User: What surface does this nanobody cover on its target, a TRAM domain-containing protein from Natrialbaceae?

Target: MTELTIPRDAGTEEASALVKEHVAVGDKVEIREADRTGGDDVAMTGEVTGIEPGYLELDGQSPKNGSPRYDEIRTVTRVDAETGGH

Starting nanobody: QVQLVESGGGLVQAGGSLRLSCAASGSISSIYSAGWYRQAPGKQRDFLAVITSKGTTAYADSVKGRFTISRDNAKNTAYLQMNSLKVEDTAVYYCAALFDIGSEDRYWGQGTQVTVSS

The two are predicted to dock like this:
Amino acid sequence: MTELTIPRDAGTEEASALVKEHVAVGDKVEIREADRTGGDDVAMTGEVTGIEPGYLELDGQSPKNGSPRYDEIRTVTRVDAETGGH
Amino acid sequence: QVQLVESGGGLVQAGGSLRLSCAASGSISSIYSAGWYRQAPGKQRDFLAVITSKGTTAYADSVKGRFTISRDNAKNTAYLQMNSLKVEDTAVYYCAALFDIGSEDRYWGQGTQVTVSS
Repeated sequence: MTELTIPRDAGTEEASALVKEHVAVGDKVEIREADRTGGDDVAMTGEVTGIEPGYLELDGQSPKNGSPRYDEIRTVTRVDAETGGH
Repeated sequence: QVQLVESGGGLVQAGGSLRLSCAASGSISSIYSAGWYRQAPGKQRDFLAVITSKGTTAYADSVKGRFTISRDNAKNTAYLQMNSLKVEDTAVYYCAALFDIGSEDRYWGQGTQVTVSS
């Protein structure tokens, strides 16, 4: 299982570069968001449809509706790259 | 014990160029990602550039087009080429590296002074 962890002090530019290294458009991924309030992580899955300046686009969705901002990403896991590698 | 060793800083005239190096020593692992940062007196540390193990790069807008990050995997070393330097580029420059994709733990260099005079 290959899981990218984003450093807590990473800004948007650095986080986007790490994500770009880890995924490509067309990959299916699981994203866990860094919740600074200590609430439950929201894991989301989707197909990467864009690597935008401020957010990772999943399934063509907007950042308001299912596409995480880089500064909120805690981990990124490629689902299709590893059989059952959840 | 891993150490990052920065070199290449110094005094330069505005409009000039410098190349900073960041060599990882004592490491049995290759640099996964390397970044350059700077901090001027009284200011927060600013991100400048990052390069990943496969060569993906990103830059802060303030240095895009003037600064270029690169790496030499055989030497386990990252570089920052700084062109068209301005007085406002004066700062202590730091490199930082991650050695593992799943780790939050950065290793930091001690910093190298860059001073740009008019």

Reply: It covers the target's N-terminal strand around Thr5, the loop around Pro7, and a helix bearing Glu13, Glu14 and Glu21. CDR3 follows the strand and loop, while CDR2 and the framework meet the helix. All structures and binding effects here are computed, not measured. Numbering is sequential along each chain, and swaps are always in the nanobody.

User: What comes of tyrosine 32 to alanine with arginine 106 to glutamate?

Reply: Predicted affinity is about level, so the start remains the working design. Salt bridges to target Asp9 and Glu14 disappear, and Glu106 meets target Pro53 and Gly54 in a different pose, which says little about the original site.

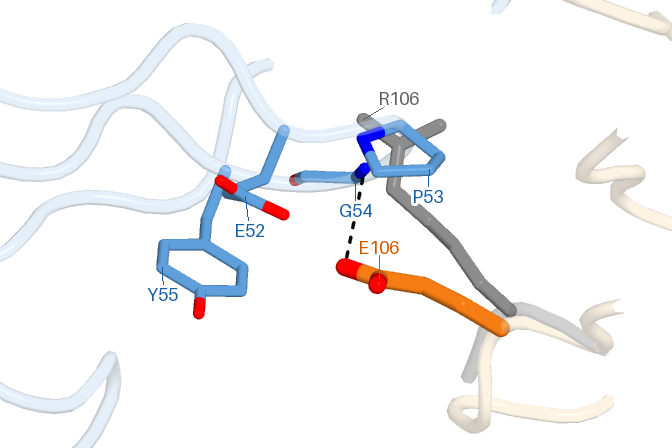
Arginine 106 to glutamate, old binder laid onto the new pose, with the old side chain gray, the new orange, and target Glu52 through Tyr55 blue. Here and below, any dashes link polar atoms that lie close in one sampled model; the text goes by what most predictions agree on, which may be fewer bonds.

User: Alanine 58 to threonine with glutamate 104 to methionine?

Reply: Predicted affinity falls, and no reliable pose emerges. Crowding at target Glu13, where Ala58 rests, may contribute; methionine also cannot keep the salt bridge to target Arg74.

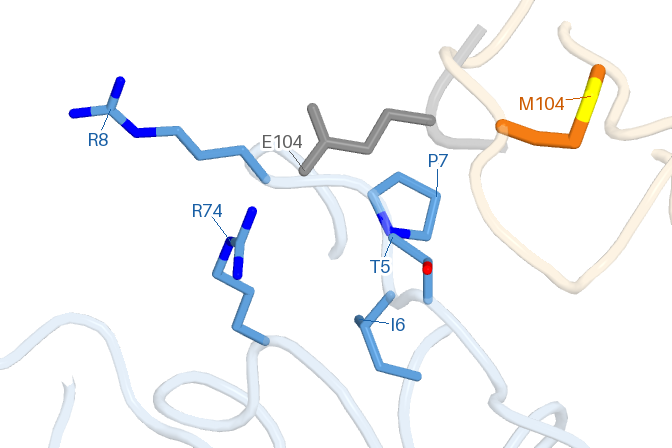
Glutamate 104 to methionine, near target Thr5 and Arg74.

User: Isoleucine 101 to tyrosine and serine 103 to asparagine?

Reply: This variant is predicted to bind more weakly, with uncertain placement. Ile101 lies against target Leu4 and pairs backbones with target Thr5, an arrangement a bulky ring might disturb.

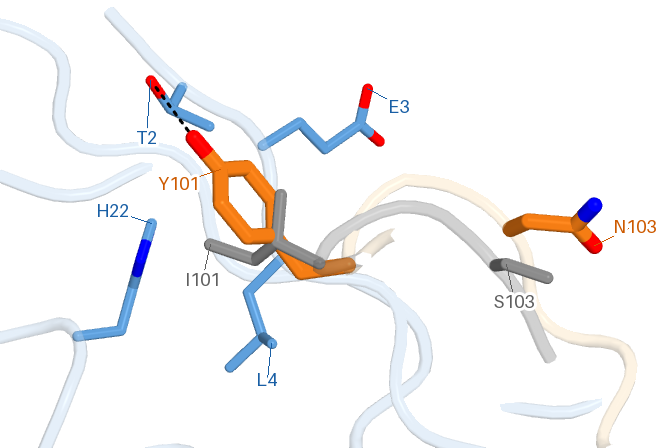
Isoleucine 101 to tyrosine and serine 103 to asparagine, near target Leu4 and His22.

User: Glycine 102 to glutamine plus glutamate 104 to leucine?

Reply: Predicted affinity holds steady, and neither is kept. Leu104 still contacts target Thr5, while Gly102's hydrogen bond to that residue and the bridge to target Arg74 vanish, suggesting both are dispensable.

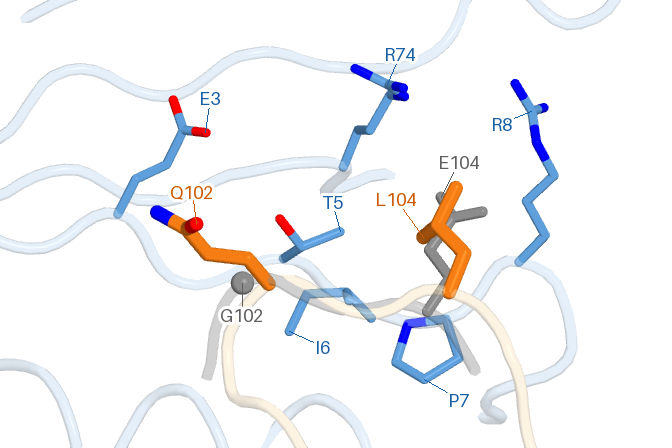
Glycine 102 to glutamine and glutamate 104 to leucine, near target Thr5 and Arg74.

User: Serine 33 to aspartate, leucine 98 to valine and glycine 102 to aspartate?

Reply: Predicted affinity falls sharply, leaving no dependable pose. The acidic target may repel the added carboxylates, and valine may not reach target Pro7 as Leu98 does.

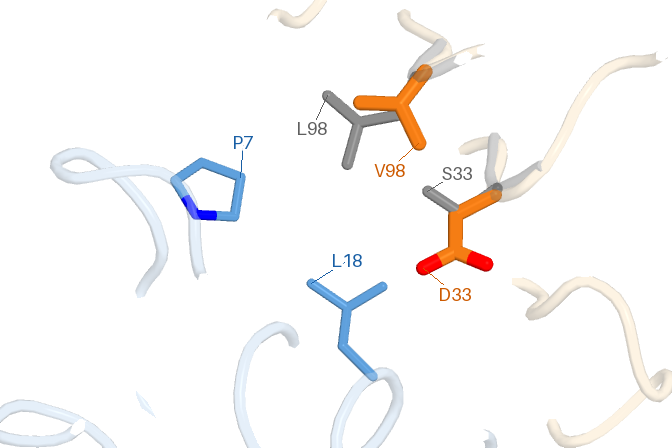
Leucine 98 to valine and serine 33 to aspartate, laid onto the earlier pose near target Pro7 and Leu18.

User: Lysine 54 to leucine, isoleucine 101 to proline and glycine 102 to isoleucine?

Reply: The nanobody is predicted to bind more weakly, its position unresolved. Proline lacks an amide hydrogen and constrains the backbone, which could spoil pairing with target Thr5.

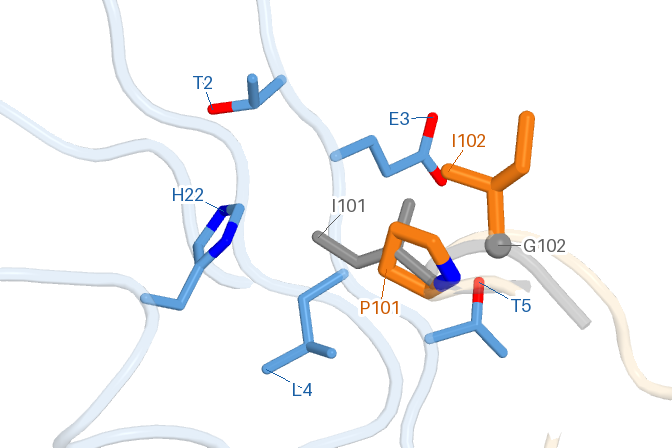
Isoleucine 101 to proline and glycine 102 to isoleucine, near target Leu4 and Thr5.

User: Serine 33 to arginine with arginine 106 to histidine?

Reply: Predicted affinity falls steeply, without a trustworthy pose. Histidine, shorter and mostly neutral, probably cannot replace Arg106's bridges to target Asp9 and Glu14, and Arg33 may crowd target Leu18.

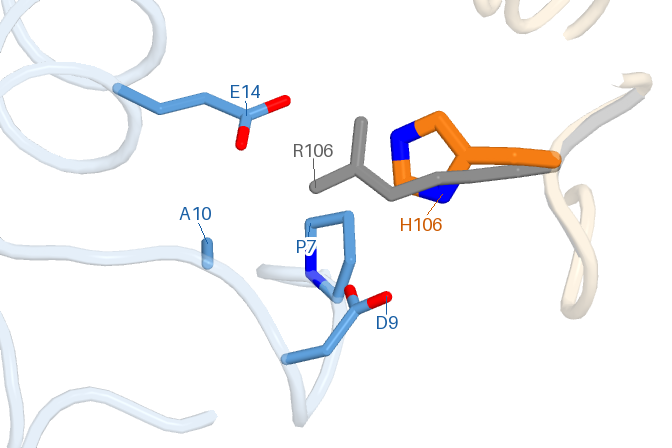
Arginine 106 to histidine, laid onto the earlier pose near target Asp9 and Glu14.

User: Glycine 55 to aspartate, leucine 98 to tryptophan and glycine 102 to valine?

Reply: This one is predicted to bind far more weakly and cannot be placed reliably. Tryptophan may overfill Leu98's space against target Pro7, while aspartate brings negative charge toward the acidic helix.

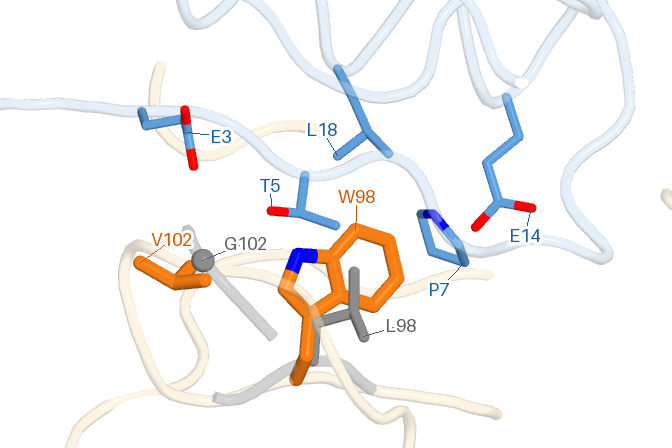
Leucine 98 to tryptophan and glycine 102 to valine, laid onto the earlier pose near target Thr5 and Pro7.

User: Serine 53 to leucine?

Reply: Predicted affinity rises, and this becomes the working design. Serine's hydrogen bond to target Glu21 gives way to a glancing contact, and Glu104 stops packing against target Thr5. The contacts do not explain the gain.

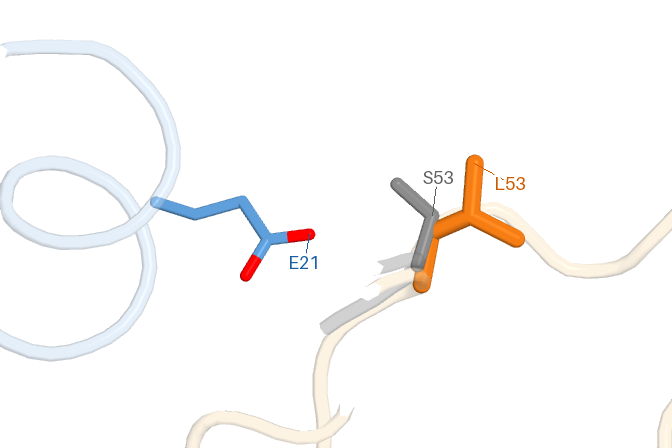
Serine 53 to leucine, near target Glu21.

User: Tyrosine 32 to alanine and tyrosine 59 to leucine?

Reply: Predicted affinity falls. Position 59 still grazes target Glu13, but alanine loses the ring's light contacts with target Leu4, Leu18 and Glu21, and Thr52 leaves target Leu18. Thinner nonpolar cover may be responsible.

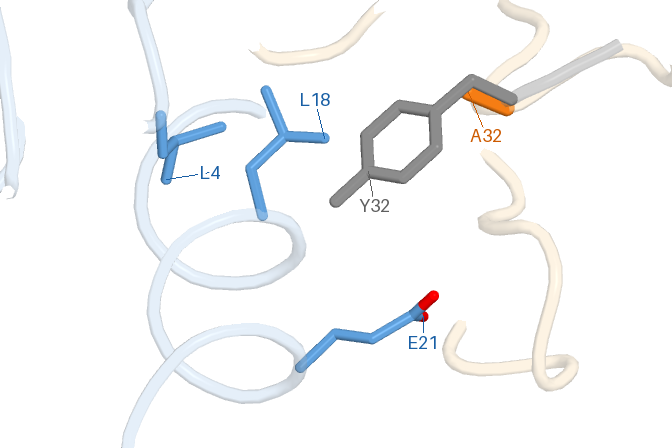
Tyrosine 32 to alanine, near target Leu4, Leu18 and Glu21.

User: Lysine 54 to methionine, glycine 55 to threonine and serine 103 to glycine?

Reply: The result is predicted to bind more weakly. Contacts, including those with target Glu21, are essentially unchanged and offer no explanation. Losing positive charge beside that glutamate is one possibility.

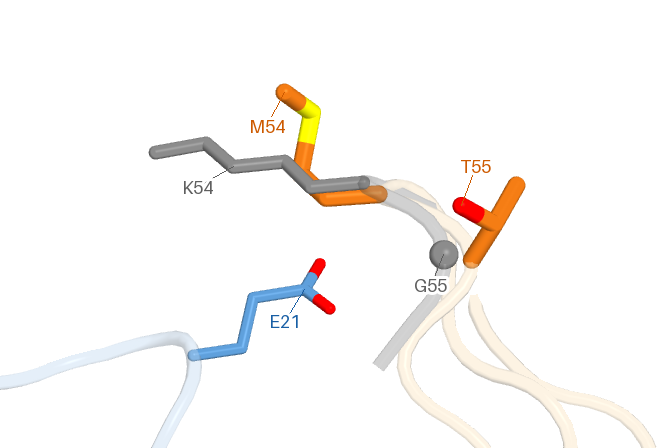
Lysine 54 to methionine and glycine 55 to threonine, near target Glu21.

User: Leucine 53 to phenylalanine with serine 103 to threonine?

Reply: Predicted affinity hardly moves, so the working design stands. Phe53 adds a backbone hydrogen bond to target Glu21 without evident benefit, and position 103 still only skims target Thr5.

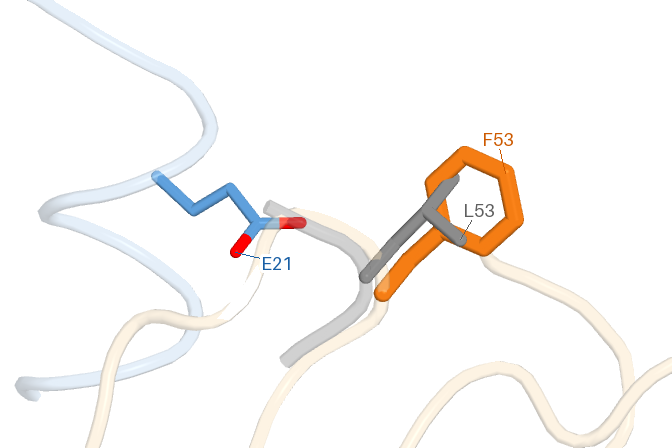
Leucine 53 to phenylalanine, near target Glu21.

User: Tyrosine 32 to phenylalanine and isoleucine 101 to arginine?

Reply: This design is predicted to bind more tightly, and both swaps carry forward. Without the hydroxyl, the ring settles against target Leu4, Leu18 and Glu21, which tyrosine only brushes. Arg101 keeps the backbone pairing with target Thr5 and trades packing against target Leu4 for a hydrogen bond to target His22, despite nearing the like-charged target Arg78. Better nonpolar packing is a plausible cause, but neither swap is isolated.

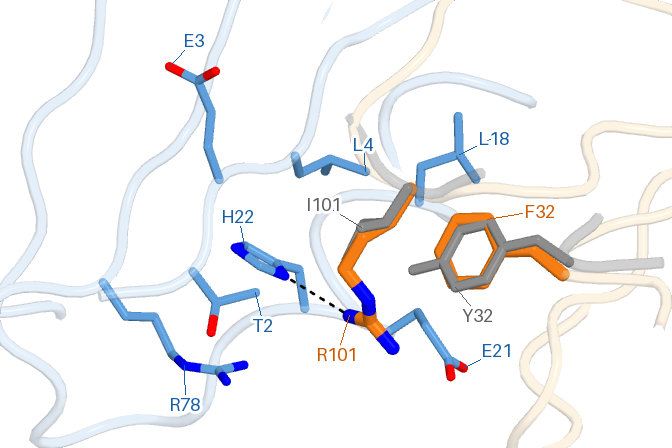
Tyrosine 32 to phenylalanine and isoleucine 101 to arginine, near target Leu4, Leu18, His22 and Arg78.

User: Serine 103 to glutamate?

Reply: Predicted affinity is much the same, and the swap is dropped. Either side chain only grazes target Thr5. Shifts elsewhere may cancel: Glu104 gains a backbone bond to target Arg8, while Arg101 exchanges target His22 for target Thr2 and Leu4.

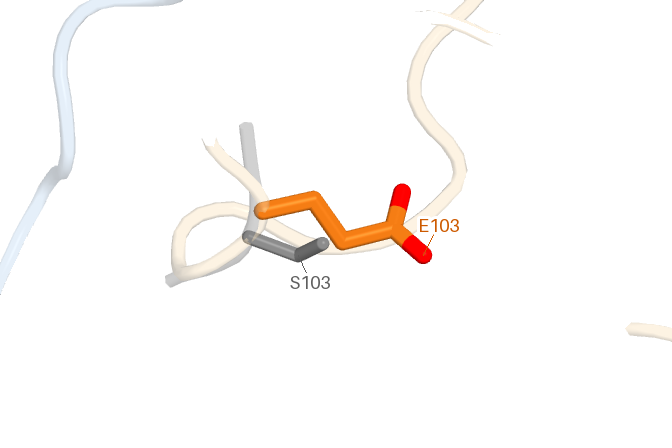
Serine 103 to glutamate, with no target residue close enough to draw.

User: Phenylalanine 32 to arginine, serine 33 to valine and lysine 54 to phenylalanine?

Reply: Predicted affinity falls a long way. Position 32 loses its packing, and hydrogen bonds to target Thr5, Glu14, Glu21 and His22 disappear. A charged side chain probably suits the target's two leucines poorly.

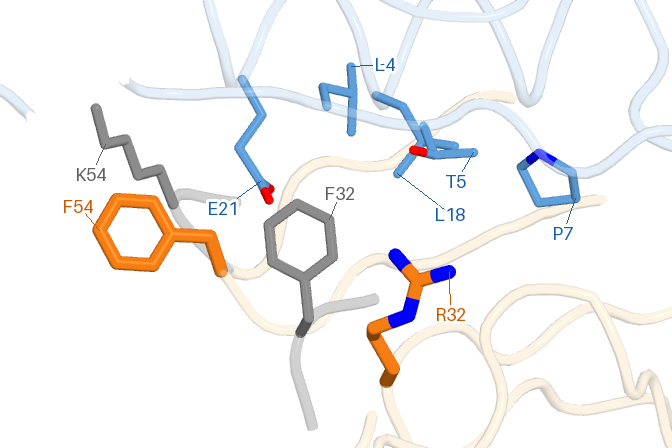
Phenylalanine 32 to arginine and lysine 54 to phenylalanine, near target Leu4, Leu18 and Glu21.

User: Phenylalanine 32 to tyrosine with lysine 54 to valine?

Reply: It is predicted to bind much more weakly, with no clear pose. The restored hydroxyl may hinder packing, and branched valine may distort the loop around target Glu21.

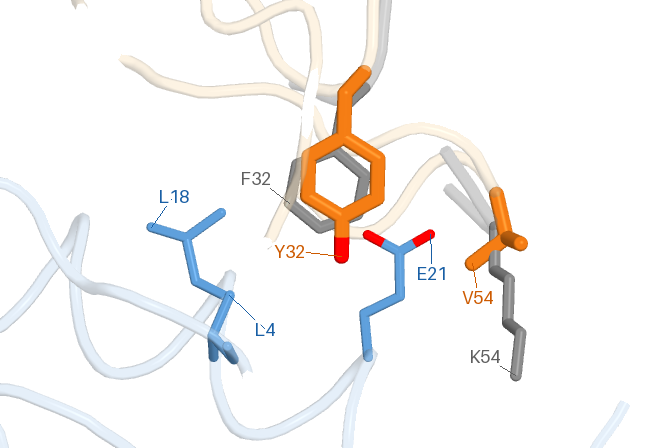
Phenylalanine 32 to tyrosine and lysine 54 to valine, near target Leu4, Leu18 and Glu21.

User: Lysine 54 to tyrosine, arginine 101 to serine and glycine 102 to lysine?

Reply: Predicted affinity falls. Tyr54 and Ser101 preserve the backbone bonds to target Glu21 and Thr5, but position 101 loses target His22 and position 102 its bond to target Thr5. New contacts appear too, including with target Met1, so the cause is unclear.

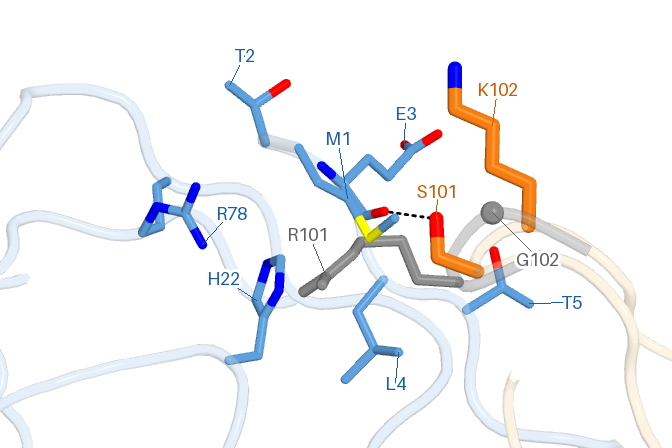
Arginine 101 to serine and glycine 102 to lysine, near target Met1, Thr5 and His22.

User: Phenylalanine 32 to tyrosine and glycine 55 to leucine?

Reply: Predicted affinity falls heavily. Tyr32 only brushes the leucines that Phe32 rests against, and Leu55 makes no lasting contact. The hydroxyl is again a suspect, though losing glycine's flexibility could also matter.

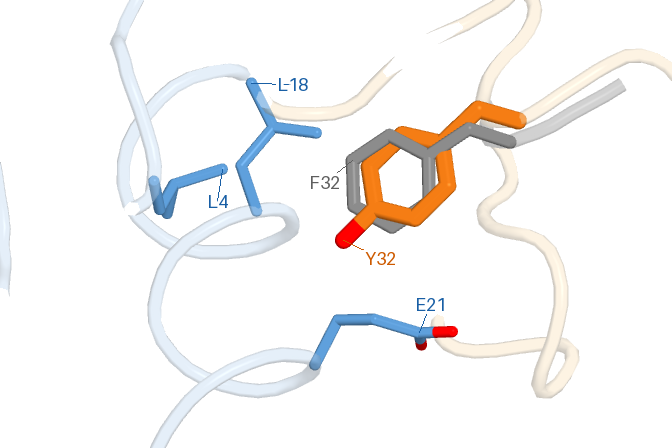
Phenylalanine 32 to tyrosine, near target Leu4, Leu18 and Glu21.

User: Threonine 52 to alanine, threonine 57 to serine and serine 103 to glutamate?

Reply: Predicted affinity rises, and all three join the working design. Ala52 gives up threonine's hydrogen bond to target Glu21 and its packing against target Ala17 and Leu18, but the backbones of Leu53, Gly55 and Thr56 now bond to that glutamate. Ser57 and Glu103 touch the target only lightly. The smaller residue may let CDR2 close around the carboxylate, although this round does not isolate it.

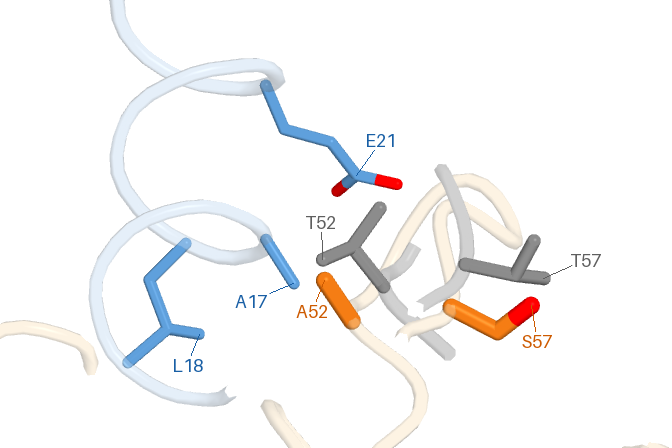
Threonine 52 to alanine and threonine 57 to serine, near target Ala17, Leu18 and Glu21.

User: Which design comes out best?

Reply: The one carrying Phe32, Ala52, Leu53, Ser57, Arg101 and Glu103. It is predicted to bind far more tightly than the start, with a confidently modelled interface.

Final nanobody: QVQLVESGGGLVQAGGSLRLSCAASGSISSIFSAGWYRQAPGKQRDFLAVIALKGTSAYADSVKGRFTISRDNAKNTAYLQMNSLKVEDTAVYYCAALFDRGEEDRYWGQGTQVTVSS

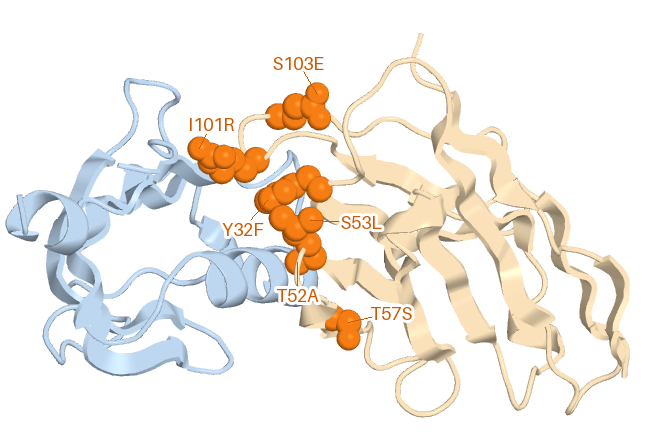
The final complex, with the target pale blue, the binder pale orange and side chains changed from the start as orange spheres.

User: What does this target want from a binder?

Reply: The predictions favor a CDR2 whose backbone, from 53 to 56, surrounds target Glu21, with small Ala52, hydrophobic Leu53, and Lys54 and Gly55 retained. They also favor a nonpolar ring at 32 against target Leu4. Framework Tyr37 and Phe47, never varied, hold target Glu14.

In CDR3, the favored arrangement pairs Arg101's backbone with target Thr5, rests Leu98 on target Pro7, and matches charges: Arg106 with target Glu14, and Glu104 and Asp105 with target Arg8. Position 103 tolerates several polar side chains.

Designs fare worse with tyrosine or arginine replacing Phe32, proline at 101, or replacements at 33, 54, 55 or 98. Those swaps all come in combinations, so each warning is an inference.